Scientist: What stands out on this target's surface?

Colleague: An arginine, sitting in a loop beside a largely greasy patch. The target is an IDEAL domain-containing protein from Exiguobacterium, and the sequence here may be only one domain of it.

Target sequence: MTERKQRFLRRILTYYTLKRRESKWIIDYWLRNDSKLEQVHFVQNAMFAPKAMIITTYGFDADPFLFKKGEVKTTDPEKAYHDIRLTDEPLYIELNFQGMMMDDEYLSLLEENPFRPEVAVEPKLADAAMNFIAATVNRQEEERLVRLIDEALDARDKHRFQSLSDELRIIRSQL

The arginine is the target's R116. The binder is a small three-helix protein.

Starting binder: MKKKFNLTPEQLDSVFDKVYDYAKENGLSKETARFFYEVLADQAGYSKNTGDIFIKRHFKKKS

Binder residues D52 and E38 both form salt bridges with the target's R116. Around that charged spot, the binder's greasy side chains cover the target's M100, M101, L125, F132 and I133. The structures and binding effects here are plausible, but they are computed, not measured.

Scientist: So each mutant is compared with the running best, and its mutations are kept only if it's predicted to do better. Say whether V19→P/Y22→F/K60→M raises binding. Two positions are on the first helix and one is in the C-terminal tail.

Colleague: It doesn't; predicted binding drops by a plain margin. In the starting design, Y22 lies against the target's F132, V19 only grazes F132 and I133, and K60 has no lasting contact. The mutant's modelled pose is too uncertain to read new contacts from. Proline tends to break helices, so V19→P is a reasonable suspect, but three mutations came together and none can be blamed alone.

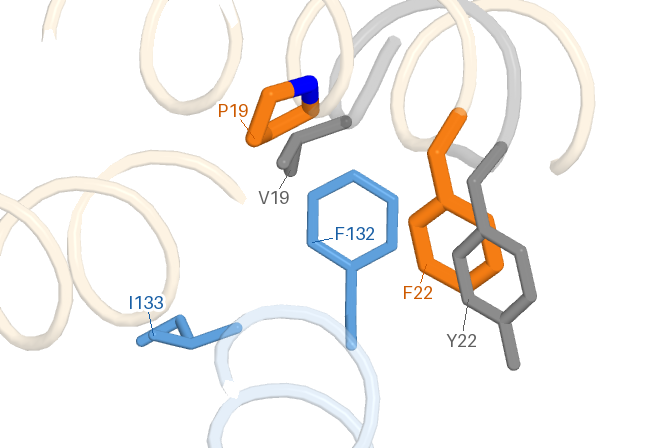
Close-up of V19→P and Y22→F beside the target's F132 and I133, with the old side chains gray, the new ones orange and the target's residues blue. In every panel, a dashed line is a polar contact in that particular model; the discussion ignores those that don't recur across predictions.

Scientist: Does L40→F/I53→A hurt the binder's binding?

Colleague: Yes, the prediction is a large loss. L40, on the second helix, rests on the target's I133. I53, on the third, covers Q44, M100 and M101. Again the model gives no trustworthy pose for the mutant. Alanine offers much less greasy surface than isoleucine, which may matter beside two methionines, though L40→F could be contributing too.

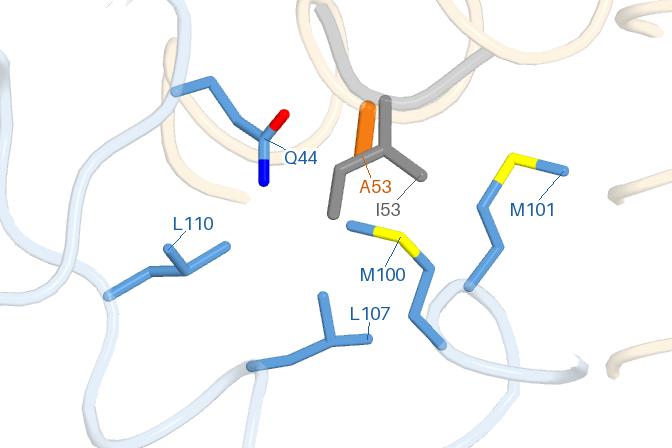
Close-up of I53→A with the target's Q44, M100, M101, L107 and L110.

Scientist: Does T32→E, on the second helix, raise, lower or preserve binding to the target?

Colleague: It preserves it, by prediction. E32 touches the target's L125 just as T32 does. Elsewhere, V15 gains a contact with the target's T136 and F36 gains one with A128, while the side chain of R34 loses its hydrogen bond to the backbone of P117. Those small gains and losses may simply offset each other. The starting design remains the running best.

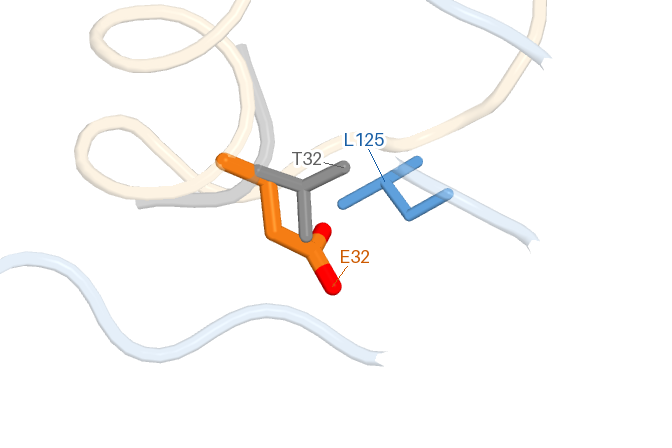
Close-up of T32→E beside the target's L125.

Scientist: Classify E38→S as affinity-enhancing, affinity-reducing or neutral. It removes one of the two acids facing R116.

Colleague: Neutral, as far as the prediction can tell. E38's salt bridge with the target's R116 disappears, and S38 makes no lasting contact in its place. R34 also loses its hydrogen bond to the backbone of P117. D52 still pairs with R116, and that may be enough to cover the loss.

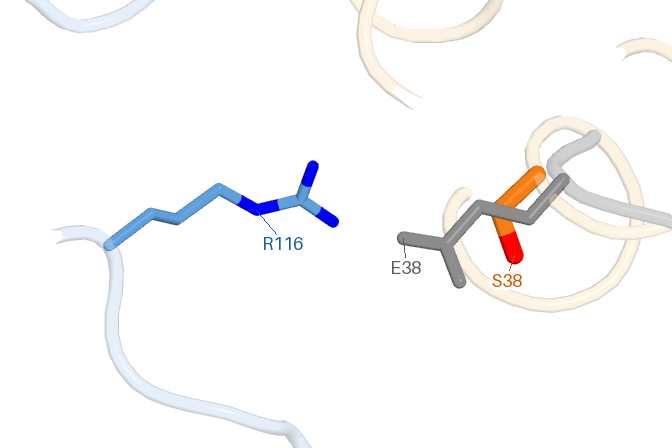
Close-up of E38→S beside the target's R116.

Scientist: What does S14→H/D52→K/K56→H do to affinity for the target?

Colleague: It reduces it, with a large predicted drop. S14 barely reaches the target's Q140, but the other two positions are busy. D52 has its salt bridge with R116, a hydrogen bond to N45 and a contact with Q44. K56 has a salt bridge with the target's E94, a hydrogen bond to N96 and a contact with F60. The mutant's new contacts can't be read with confidence. D52→K would place a positive charge near R116, where like charges repel, so it's a likely contributor, but the three mutations aren't separated.

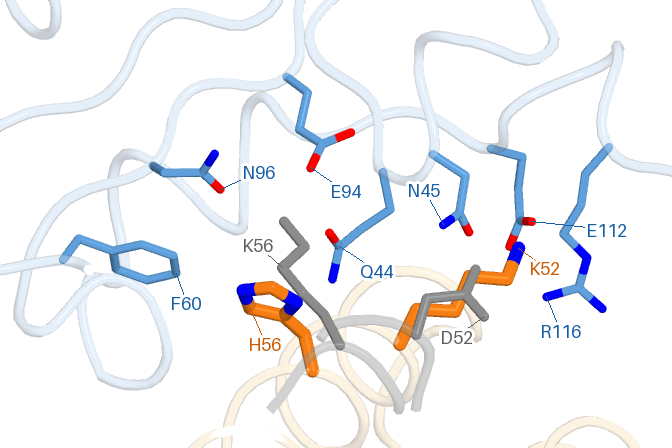
Close-up of D52→K and K56→H with the target's Q44, N45, F60, E94, N96, E112 and R116.

Scientist: Is K18→F/D52→T/F54→D an improvement over the running best?

Colleague: No, it's predicted to be a long step backward. K18 lies along the target's T136 and hydrogen-bonds to Q140, D52 holds R116 and N45, and F54 covers M101. The mutant's pose isn't reliable enough to show what replaces those contacts. F54→D puts a charge where a greasy ring met a methionine, which probably doesn't help, but its share of the loss is unknown.

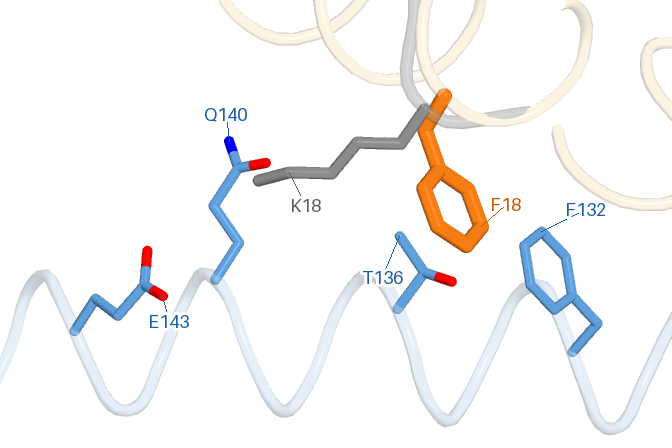
Close-up of K18→F, with the mutant laid onto the earlier design's pose, near the target's F132, T136, Q140 and E143.

Scientist: Say whether R34→K/F54→R raises binding.

Colleague: It doesn't; predicted binding falls a long way. R34 lies against the target's R116 despite the matching charges, and its side chain hydrogen-bonds to the backbone of P117. F54 rests on M101. The model doesn't commit to a pose for this mutant either. R34→K keeps the positive charge, so F54→R is the bigger chemical change, trading an aromatic ring for a charged chain. That makes it the likelier problem, not a proven one.

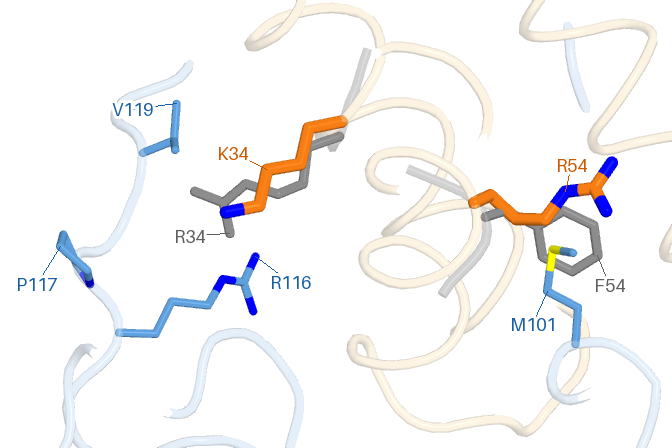
Close-up of R34→K and F54→R with the target's M101, R116, P117 and V119.

Scientist: Does P9→E/Q11→Y/S14→H hurt the binder's binding? All three are near the start of the first helix.

Colleague: Yes, badly, according to the prediction. P9 touches the target's M102, the backbone of Q11 hydrogen-bonds to Q140, and S14 grazes Q140. What the mutant does there is unclear, because its pose is uncertain. Swapping a nonpolar proline for a charged glutamate beside a methionine is one plausible cause among three.

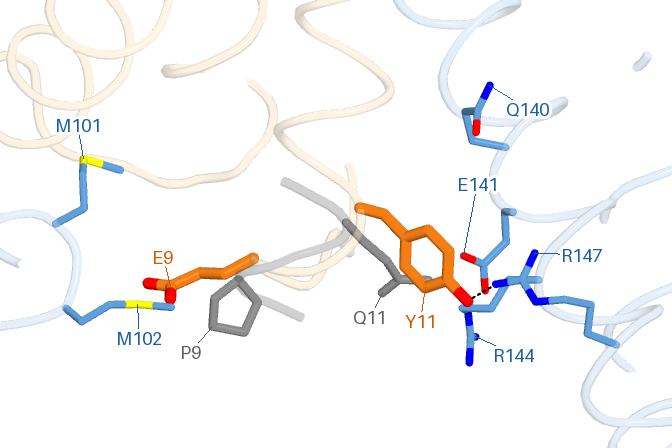
Close-up of P9→E and Q11→Y with the target's M101, M102, Q140, E141, R144 and R147.

Scientist: Does F5→Y/V39→I raise, lower or preserve binding?

Colleague: It raises it, with a large predicted gain. Y5 keeps F5's contact with the target's V137 but gives up A134. I39 stays on M130 and I133, as V39 did. In the loop before the third helix, Y46 now touches S108, and S47 touches E112 and hydrogen-bonds through its side chain to the backbone of L110. K56 loses its hydrogen bond to N96. Isoleucine's extra greasy bulk may suit the patch around I133, but the pair can't be split. Both mutations go into the running best.

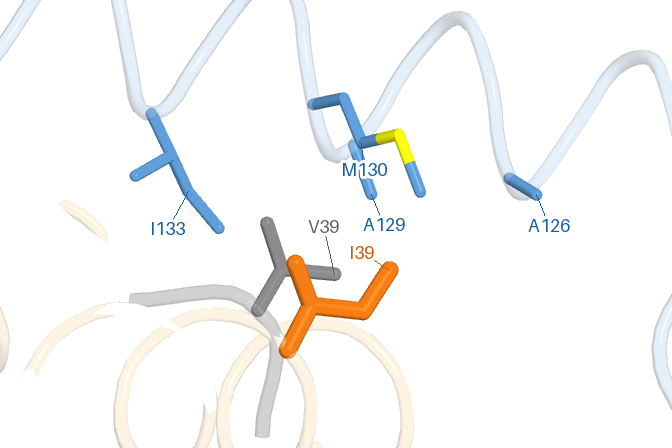
Close-up of V39→I with the target's A126, A129, M130 and I133.

Scientist: Classify D52→Y/I53→L against that new running best: affinity-enhancing, affinity-reducing or neutral?

Colleague: Affinity-reducing, by a plain predicted margin. Y52 keeps only a contact with the target's N45, so the salt bridge with R116 and the contact with Q44 are gone. L53 still covers Q44, M100 and M101 but drops L110, and K56 loses a hydrogen bond to Q44. Tyrosine has no negative charge to offer R116, which may be the main cost.

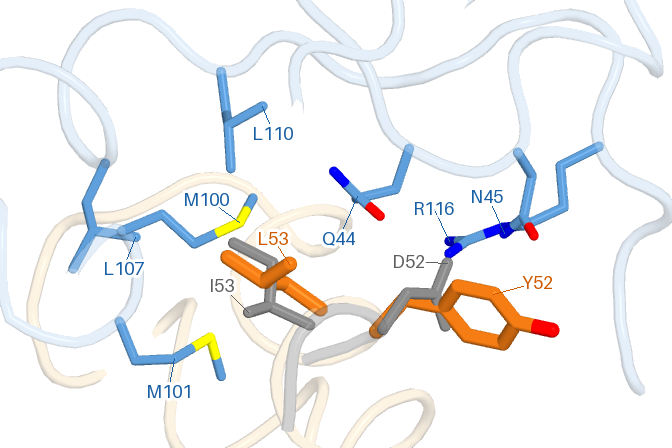
Close-up of D52→Y and I53→L with the target's Q44, N45, M100, M101, L107, L110 and R116.

Scientist: What does S14→E/R57→E do to affinity?

Colleague: It reduces it, and the predicted drop is large. S14 now hydrogen-bonds to the target's Q140, and E14 does the same. R57 rests on M101, whereas E57 only skims F60, M100 and M101. P9 and D13 lose M102, and R34 loses V119. New contacts from L7 to V137, Y46 to M101 and N49 to L110 don't compensate. The weaker contact at 57 may contribute, but this mutant doesn't separate the two positions.

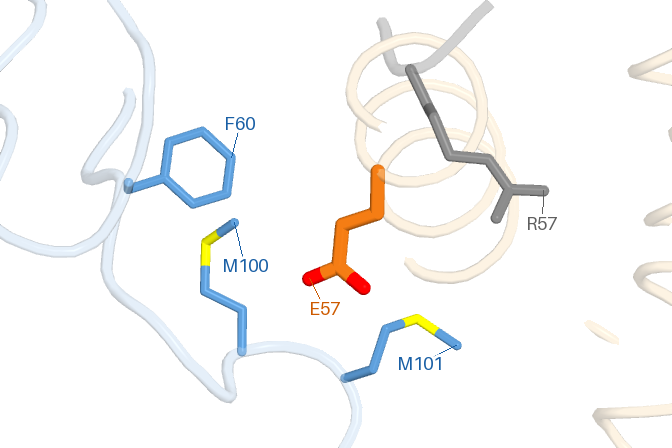
Close-up of R57→E, with the old binder laid onto the new pose, near the target's F60, M100 and M101.

Scientist: Is S14→D, on its own, an improvement over the running best?

Colleague: No, it's predicted to be far worse. Yet D14 keeps the hydrogen bond to the target's Q140, and Q11 even gains a contact there. The losses are farther away: R34 leaves V119, and S47 loses both its hydrogen bond to the backbone of L110 and its contact with E112. These contacts don't account for such a large drop. It does suggest that S14→E may have done some of the damage in the previous mutant.

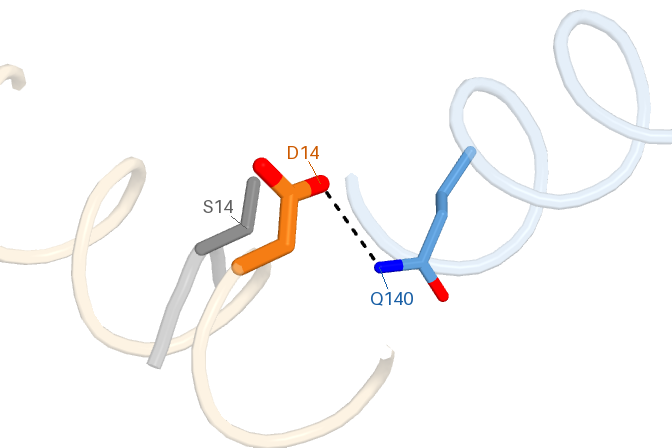
Close-up of S14→D beside the target's Q140.

Scientist: Say whether R57→W raises binding.

Colleague: It doesn't; it lowers it by a wide predicted margin. W57 keeps the contact with the target's M101 and adds F60, while N49 gains L110 and K56 gains F60. Against that, K48 ends up near R116, which has the same charge, and D13, R34 and F36 lose M102, V119 and L125 respectively. Both replacements tried at 57 remove a positive charge, so that charge may matter, though the contacts don't show how.

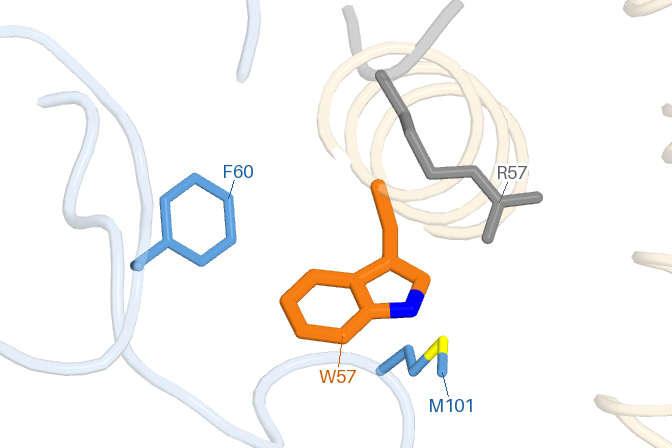
Close-up of R57→W, with the old binder laid onto the new pose, near the target's F60 and M101.

Scientist: Does N49→S, near the start of the third helix, hurt binding?

Colleague: No, it helps, by a plain predicted margin. N49 touches the target's V43 and Q44. S49 keeps both, adds L110, and hydrogen-bonds through its side chain to the backbone of Q44 and E111. K48 trades a backbone hydrogen bond to E112 for a salt bridge with it, and S47 lets go of E112. A small side chain with a hydroxyl seems to suit this polar spot. The mutation came alone, so the predicted gain is its own, and it joins F5→Y/V39→I in the running best.

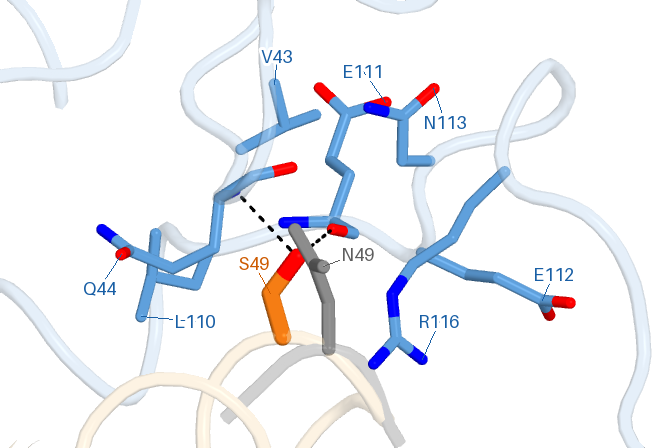
Close-up of N49→S with the target's V43, Q44, L110, E111, E112, N113 and R116.

Scientist: Does Y22→Q raise, lower or preserve binding?

Colleague: It lowers it, plainly, in the prediction. Q22 still touches the target's F132, and the only other listed loss is S49's contact with V43. Glutamine has no aromatic ring to set against phenylalanine, so the contact that remains is probably a poorer one.

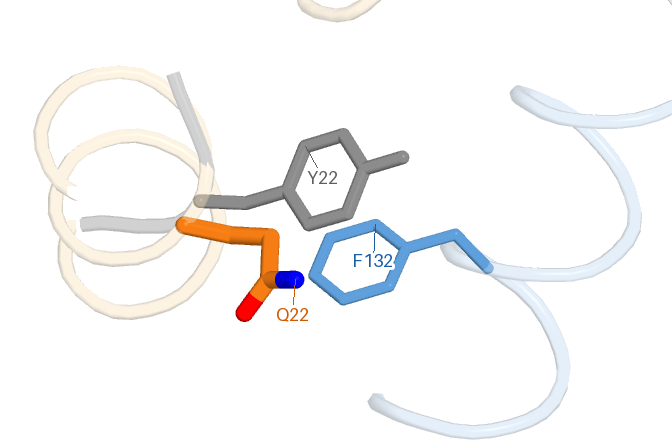
Close-up of Y22→Q beside the target's F132.

Scientist: Classify V19→F/E31→K: enhancing, reducing or neutral?

Colleague: Affinity-reducing, with a large predicted loss. F19 lies squarely on the target's F132, which V19 only brushes, and K31 stays on V119 as E31 did. Y5 gains I133 and A134, and L7 gains V137. But the backbone of Q11 loses its hydrogen bond to Q140, V15 loses V137, and F35 loses A129. The bulky ring at 19 may crowd its neighbours, though E31→K, which reverses a charge, isn't ruled out.

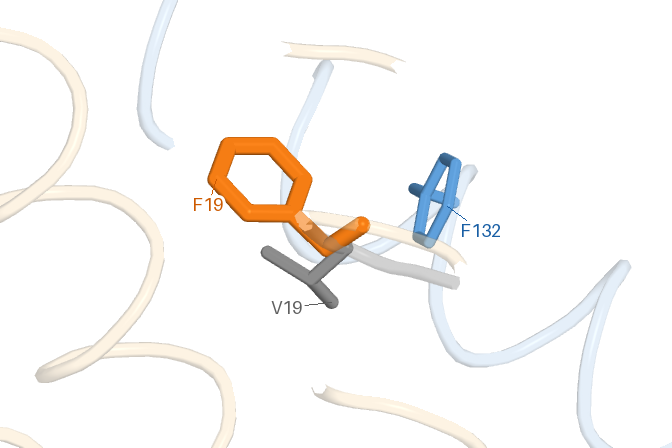
Close-up of V19→F beside the target's F132.

Scientist: What does V19→I/T32→E/F35→V do to affinity?

Colleague: It raises it, by a plain predicted margin. I19 makes a proper contact with the target's F132, and E32 stays on L125. V35 keeps A126 and gains L125, but gives up V121 and A129. Q11 now touches Q140, K18 touches F132 and F36 touches A128, while R34 loses R116 and its hydrogen bond to the backbone of P117. T32→E alone was flat in the starting design, so the gain may come mostly from the other two, but that's an inference across different backgrounds. All three are carried forward.

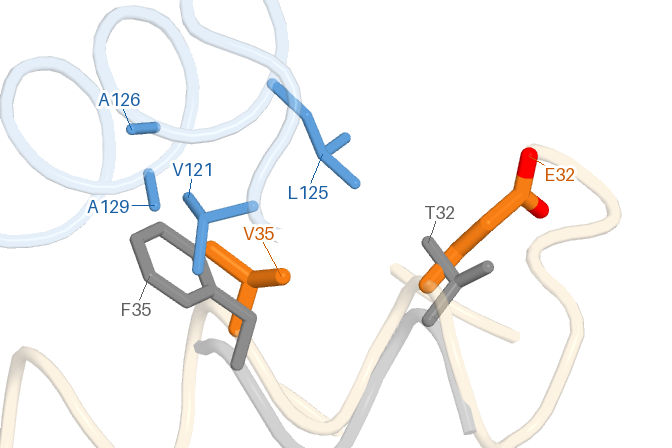
Close-up of T32→E and F35→V with the target's V121, L125, A126 and A129.

Scientist: Is I53→L alone an improvement over this running best?

Colleague: No, it's on par in the prediction. L53 keeps the target's Q44, M100 and M101 but loses L110, and K56 loses a hydrogen bond to N45. Leucine and isoleucine are equally greasy and much the same size, which fits a flat result. It also makes D52→Y the likelier culprit in the earlier pair.

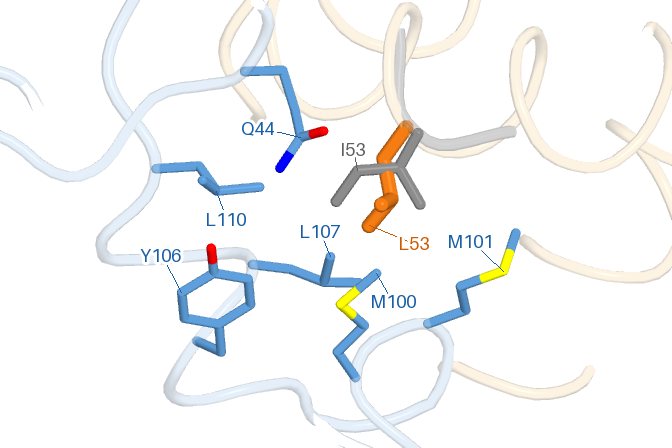
Close-up of I53→L with the target's Q44, M100, M101, Y106, L107 and L110.

Scientist: Say whether T50→F raises binding.

Colleague: It doesn't; the prediction is a large loss. F50 stays on the target's L107, as T50 does, and there are gains: L7 reaches V137, V35 reaches V121, and K56 hydrogen-bonds to N96. But Y46 loses its hydrogen bond to D104 and its contact with S108, and D13 loses M102. The much larger side chain may be pushing its surroundings out of place.

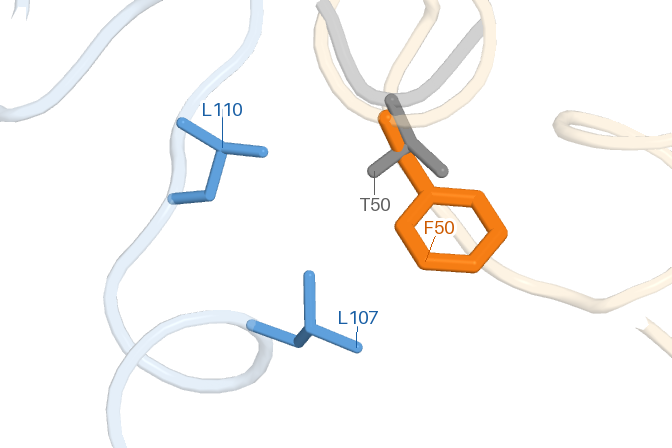
Close-up of T50→F with the target's L107 and L110.

Scientist: Which design comes out on top?

Colleague: The one carrying F5→Y, V19→I, T32→E, F35→V, V39→I and N49→S. It's predicted to bind far better than the starting design.

Final binder: MKKKYNLTPEQLDSVFDKIYDYAKENGLSKEEARVFYEILADQAGYSKSTGDIFIKRHFKKKS

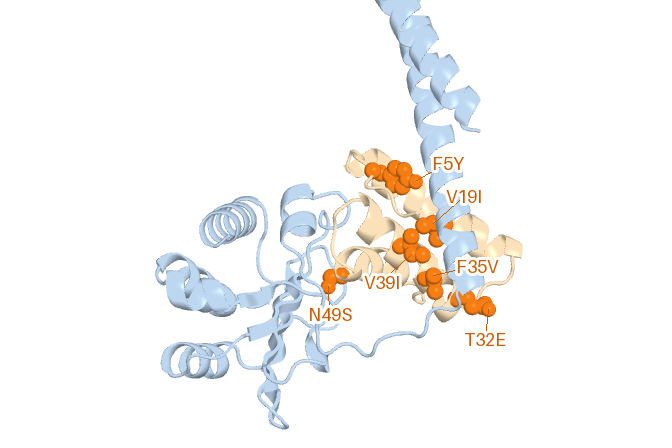
The whole final complex, with the target pale blue, the binder pale orange and the side chains that differ from the start shown as orange spheres.

Scientist: What does this target want from a binder, then?

Colleague: The predictions favor an acid at 52, facing the target's R116 and N45. Every mutant that replaced D52 lost ground, though always with other mutations alongside. The second acid, E38, looks dispensable.

They also favor greasy side chains over the target's hydrophobic patch. Position 53 accepts isoleucine or leucine on M100 and M101. Position 54 looks best left aromatic against M101, since both mutants that put a charge there lost badly, though never through that mutation alone. Position 22 favors an aromatic over glutamine against F132. Isoleucine at 19 and 39 belongs to winning sets, without separate proof for either.

Small side chains suit the start of the third helix: serine at 49, with its hydrogen bonds to the target's backbone, and threonine at 50 rather than phenylalanine. The predictions also favor keeping S14 and R57, even though the contacts don't fully say why. Position 32 tolerates threonine or glutamate.

Scientist: And what should a designer avoid?

Colleague: By these predictions, losing the acid at 52, putting charge against the methionines, and adding bulk where the fit is already close. A new contact isn't enough by itself: W57 and F19 both gained one, and both mutants were still predicted to bind far worse.